Q: A glutamate sits on one of the target's helices, its negative charge beside a patch of small, mostly nonpolar residues. The target is a PTS EIIB type-1 domain-containing protein from Cellulomonas, and the binder is a nanobody.

Target sequence: MDRDRGRGAVPRAARGTARGGGGGDVNDPGVSDEEIARALVALVGGVGNIEAVTSCAVRVRFVLRDFGAVDEDGVRGVPGVVMVARQAGQFQVVLGGRAIPVLRAVRGVLGA

Starting nanobody: EVQLVESGGGLVQAGGSLRLSCVASGITISGRMMAWYRQPPGNERDWVATIYGESTKYADSVKGRFTVSRDNAKNTLYLQMNSLEPEDTATYYCWDTRDDIWGQGTLVTVSS

How do they meet?

A: Numbering each chain sequentially, that glutamate is the target's Glu35. It forms a salt bridge with the binder's Arg98 and lies against the binder's Met33 and Tyr52. The binder's Lys57, Trp47 and Trp95 cover neighboring surface. Every structure and outcome here comes from computation, with no experiment to confirm it.

Q: How would binding shift if the binder took on Gly31Pro, in CDR1?

A: It would probably not shift. Glycine only grazes the target's Glu35, and proline finds no lasting contact, though the pose moves. The starting design remains the running best.

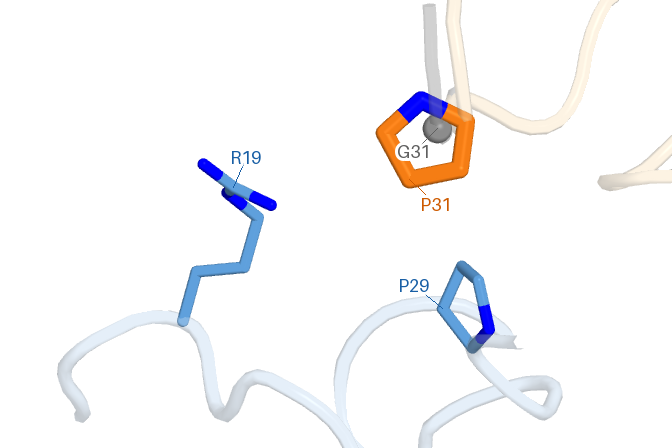
Gly31Pro near the target's Arg19 and Pro29, with the old side chain gray, the new one orange and target residues blue. Dashes in these pictures mark polar contacts in a single prediction; some don't hold up in repeat predictions, and the text doesn't count them.

Q: How's binding affected by Lys57Arg, in CDR2?

A: Positively, the prediction says, so it enters the running best. Both residues hydrogen-bond to the backbone of the target's Arg76, Val78 and Val81, where a helix ends. Arginine's broad, charged tip may suit those carbonyl oxygens better. The binder's Tyr52 also gains the target's Pro79.

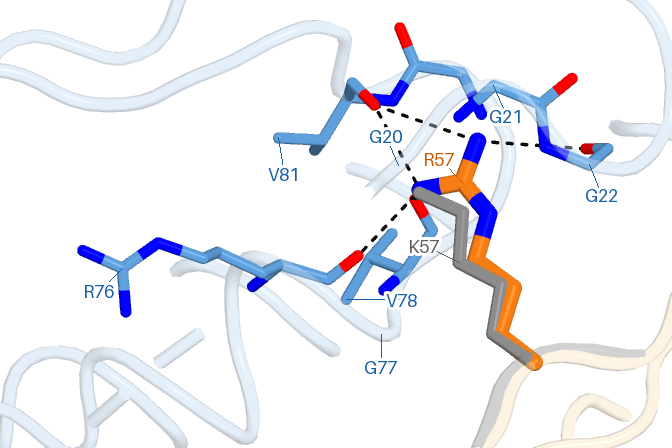
Lys57Arg with the target's Arg76, Gly77, Val78 and Val81.

Q: If we swap in Tyr52Phe, also in CDR2, does the binder hold on any differently?

A: Not really, as modelled. The ring still rests on the target's Val31, Glu35 and Pro79. The hydrogen bond to the target's Ser32 backbone goes, apparently at little cost. Tyrosine stays.

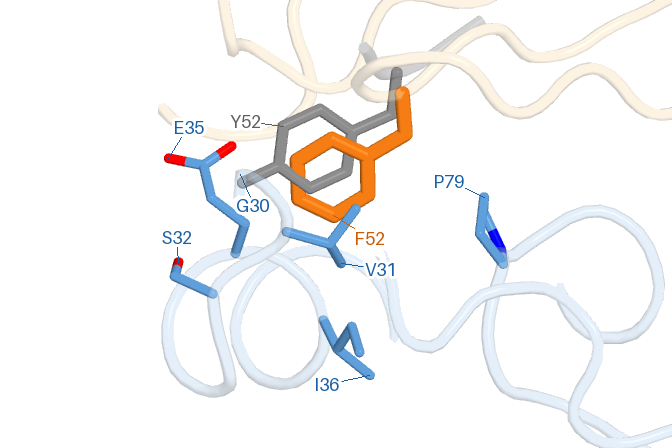
Tyr52Phe among the target's Val31, Ser32, Glu35 and Pro79.

Q: What would Arg57Val do to binding?

A: It would likely weaken it greatly. Valine's short side chain cannot donate hydrogen bonds, so the links to the target's backbone vanish, leaving only contact with its Gly77.

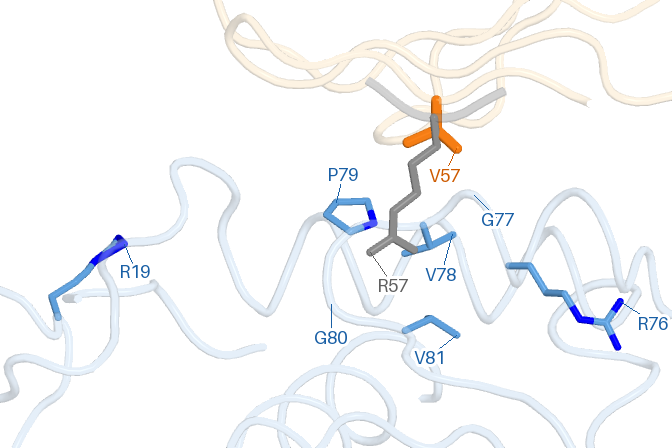
Arg57Val beside the target's Arg76 through Val81.

Q: And how's binding affected by Arg57Glu?

A: Very negatively, by prediction. No reliable pose emerges, so the contacts are uncertain. A negative charge would plausibly be repelled by the carbonyls that arginine engages.

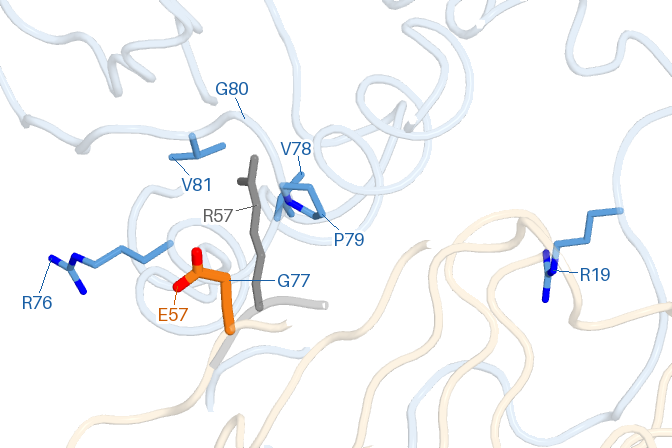
Arg57Glu with the target's Arg76, Val78 and Val81.

Q: With Arg57His, does the binder hold on differently?

A: Yes, it is predicted to lose much of its hold. Histidine touches the target's Gly24, Asp25, Gly77 and Pro79 but makes none of arginine's backbone bonds. The position seems to need both reach and positive charge, and Arg57 stays.

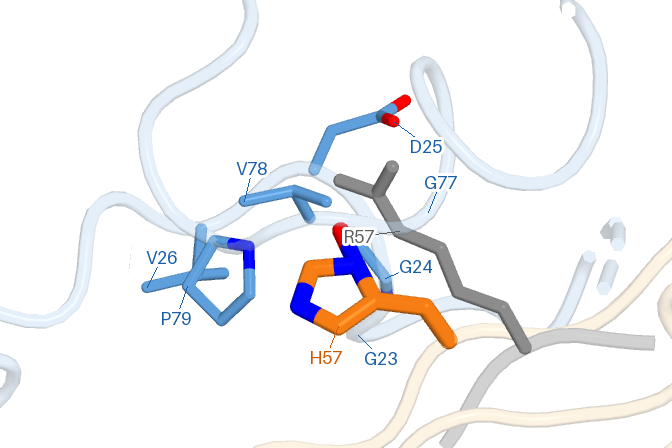
Arg57His near the target's Gly24, Asp25, Gly77 and Pro79.

Q: How would binding shift with Arg32Tyr, in CDR1?

A: It would likely weaken, so the mutation is dropped. Either residue only brushes the target's Glu35, which explains little. The cost may be indirect, since the binder's Tyr52 leaves the target's Pro79 and the binder's Arg98 loses its packing against Glu35.

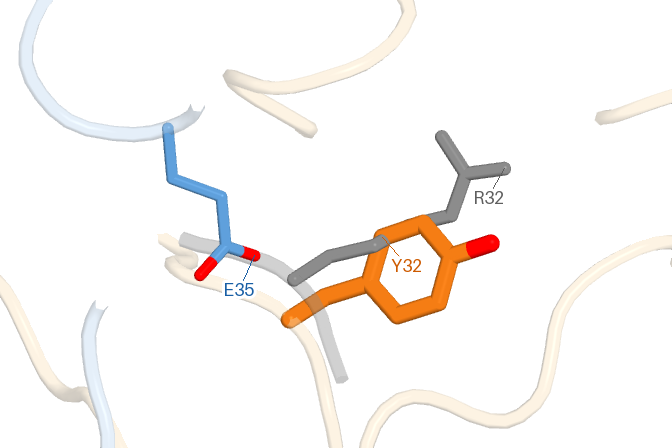
Arg32Tyr and the target's Glu35.

Q: What is the effect of Tyr52Asn?

A: Strongly negative, in the model. Asparagine keeps the target's Pro79 but loses Val31, Glu35 and the bond to Ser32. Since phenylalanine manages without that bond, the missing ring is the likelier cause.

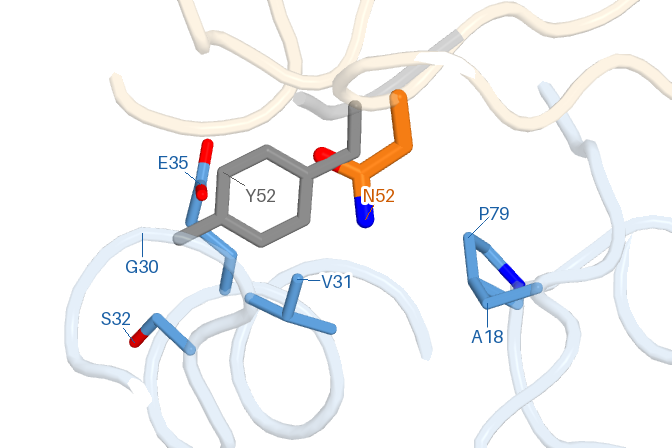
Tyr52Asn with the target's Val31, Ser32, Glu35 and Pro79.

Q: Does Tyr52Trp change the binder's hold?

A: Not really; it is predicted to be much as before. Tryptophan gives up the target's Glu35 and Ser32 but still covers Val31 and Pro79, as an aromatic face can. The running best keeps tyrosine.

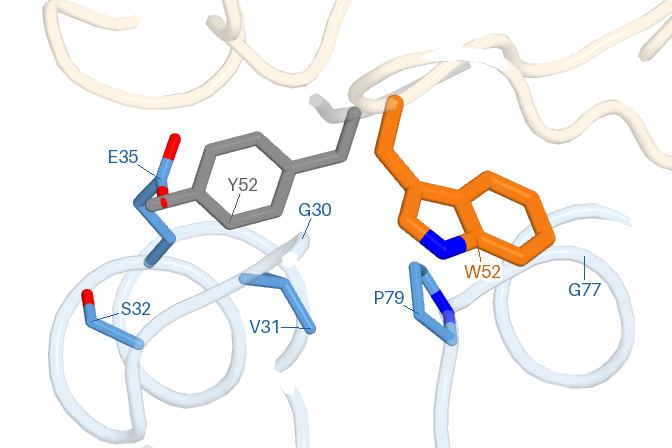
Tyr52Trp beside the target's Val31, Glu35 and Pro79.

Q: Would binding shift if CDR2 took on Ser55Thr?

A: Probably not. Both residues lean on the target's Pro79, and the extra methyl group finds no new partner. Serine stays.

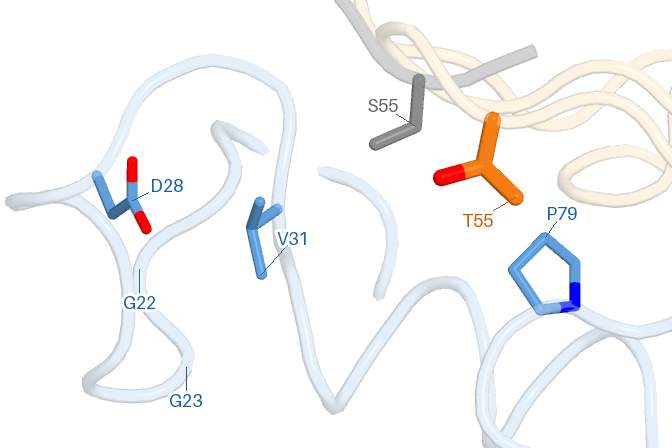
Ser55Thr near the target's Asp28, Val31 and Pro79.

Q: How's binding affected by Tyr52Lys?

A: Negatively, according to the prediction, so it is set aside. Lysine forms a salt bridge with the target's Glu35, but the binder's Arg98 loses its own, and position 52 no longer covers the target's Val31. The new charge seems to compete for a partner that is already taken.

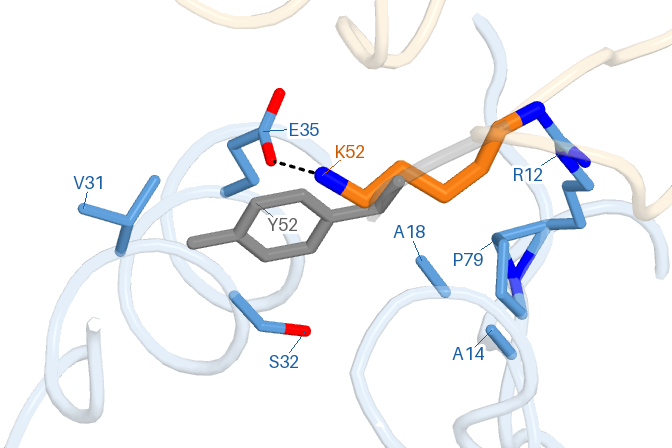
Tyr52Lys with the target's Val31, Glu35 and Pro79.

Q: If we swap in Thr97Ser, in CDR3, does the binder hold on differently?

A: Yes, it is expected to hold on better, and this step updates the running best. Threonine only skims the target's Glu35 and Ala39, whereas serine settles against Ala39. The binder's Asp100 also reaches the target's Ala42. Losing a methyl group may let the loop sit closer to the helix.

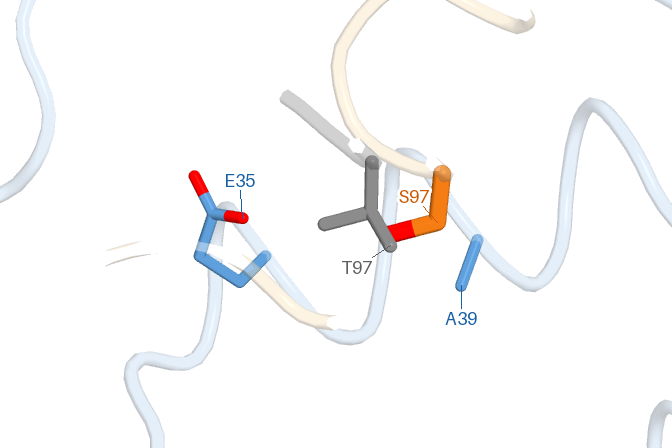
Thr97Ser facing the target's Glu35 and Ala39.

Q: How would binding shift with Arg98Lys, next door?

A: It would likely weaken sharply. Arginine bridges to the target's Glu35 and lies against Arg38, while lysine loses the bridge and hardly reaches Arg38. The binder's Trp95 and Asp100 also leave the target's Ala42. Charge alone appears insufficient without arginine's reach and flat tip.

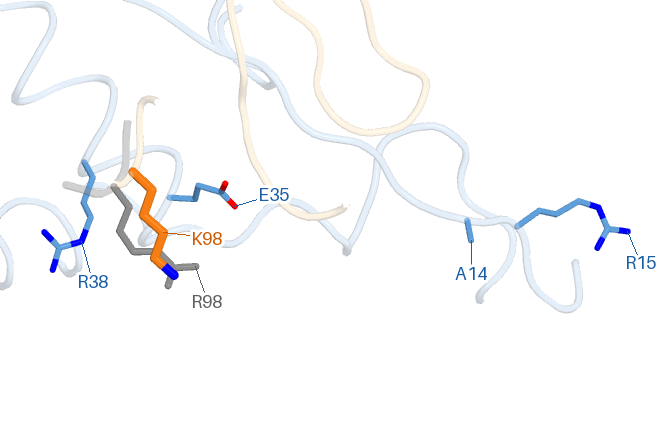
Arg98Lys with the target's Glu35 and Arg38.

Q: How does binding fare with Arg98Val?

A: Far worse, as computed. Valine has no charge for the salt bridge and only grazes the target's Glu35 and Arg38. Arg98 stays.

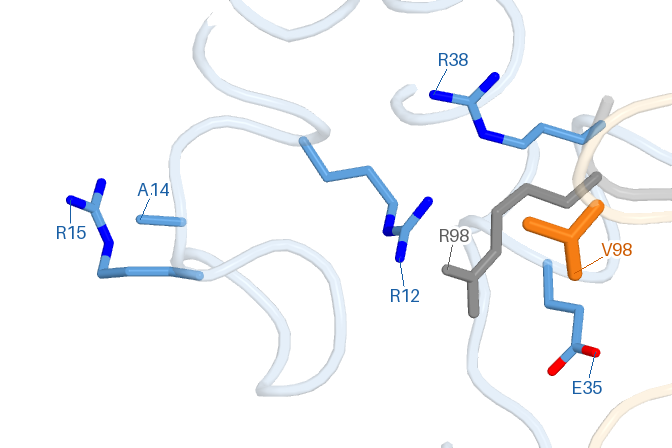
Arg98Val alongside the target's Glu35 and Arg38.

Q: Does Asp99Ser, further along CDR3, alter the hold?

A: Yes, the model has it loosening. Neither residue steadily touches the target, yet the binder's Trp95 and Asp100 lose the target's Ala42, and the binder's Arg98 comes off the target's Arg38. Aspartate may help shape the loop.

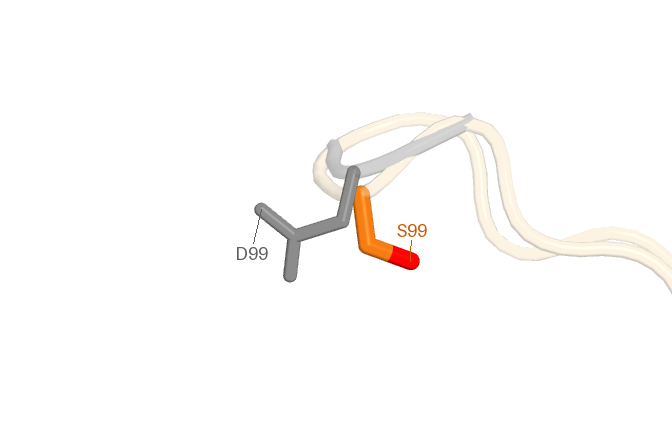
Asp99Ser, with no target residue close enough to draw.

Q: What would Asp99Lys do to binding?

A: It would likely weaken it. Lysine makes no lasting contact either, and the same contacts with the target's Ala42 disappear. That fits an indirect role for Asp99, which stays.

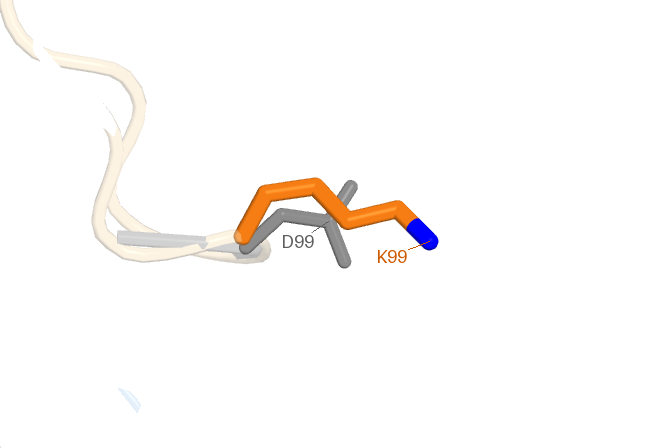
Asp99Lys, with no target residue within drawing range.

Q: How's binding affected by Ile101Phe, also in CDR3?

A: It isn't, really, in the prediction. Neither side chain has a steady partner on the target, so the added bulk seems to go unused. Isoleucine stays.

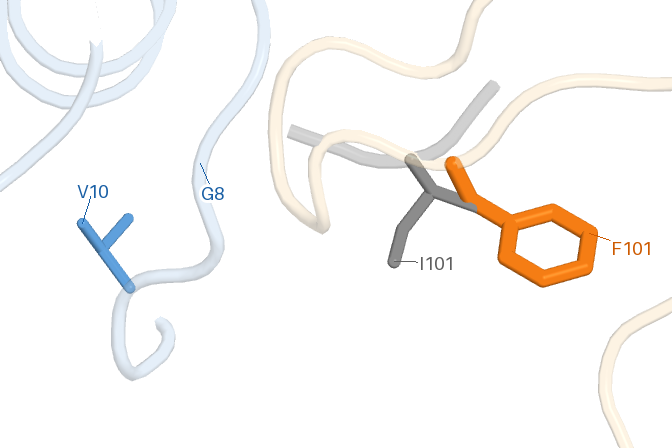
Ile101Phe with the target's Gly8 and Val10.

Q: If we swap in Gly53Asn, in CDR2, is the hold any different?

A: It is predicted to be about the same, and glycine stays. Asparagine just brushes the target's Asp28. The binder's Tyr52 regains the target's Pro79 while the binder's Asp100 loses the target's Ala42, perhaps an even trade.

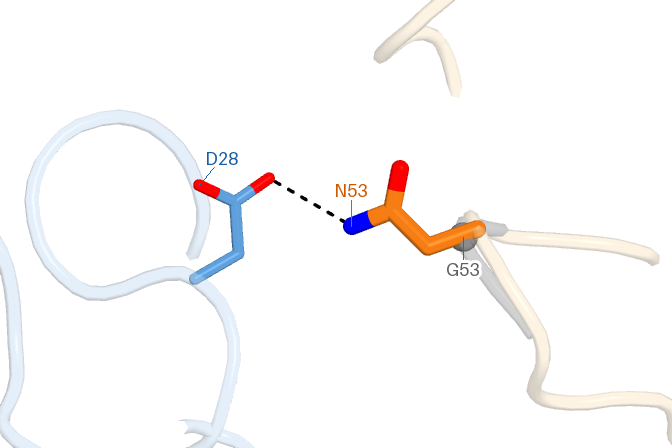
Gly53Asn near the target's Asp28.

Q: How would binding shift if the binder took on Met33Ile, in CDR1?

A: It would probably strengthen, and this step joins the running best. Methionine lies on the target's Ala39, Val78 and Pro79, while isoleucine keeps Pro79 and takes up Val31 and Glu35 instead. Its stiffer, branched shape may fit that patch more snugly. The contacts alone don't settle why, since the pose moves and the binder's Tyr52 and Ser55 both give up some.

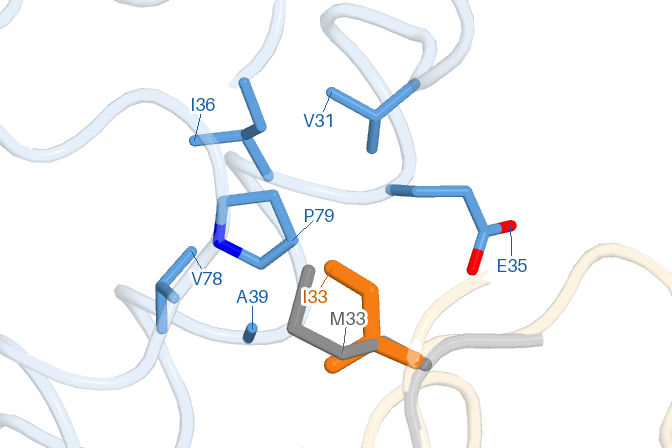
Met33Ile among the target's Val31, Glu35, Ala39, Val78 and Pro79.

Q: Which design comes out best overall?

A: The one carrying Lys57Arg, Thr97Ser and Met33Ile. It is predicted to bind far better than the start, and its interface is modelled with confidence.

Its sequence: EVQLVESGGGLVQAGGSLRLSCVASGITISGRIMAWYRQPPGNERDWVATIYGESTRYADSVKGRFTVSRDNAKNTLYLQMNSLEPEDTATYYCWDSRDDIWGQGTLVTVSS

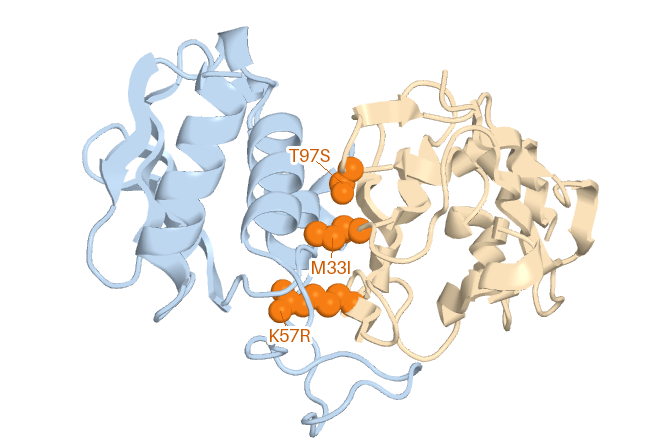
The whole final complex, with the target pale blue, the binder pale orange and the side chains that differ from the start as orange spheres.

Q: So what does this target want from a binder?

A: The predictions favor arginine at binder positions 57 and 98, the first to hydrogen-bond to the backbone of the target's Arg76, Val78 and Val81, the second to pair with the target's Glu35. They also favor an aromatic ring at 52 and isoleucine at 33 over the target's Val31 and Pro79, and a small serine at 97 against its Ala39.

The binder's Tyr37, Trp47, Asp60 and Trp95 meet the target's Asp71, Gly77, Arg7 and Leu43 respectively, though no step tests them. Binder positions 31, 53, 55 and 101 tolerate the mutations tried, with no predicted gain.

The predictions argue against short or acidic residues at 57, replacing Arg98 even with lysine, and losing the ring at 52, including for a rival positive charge. They also favor keeping the binder's Arg32 and Asp99, which seem to matter despite having little or no contact with the target.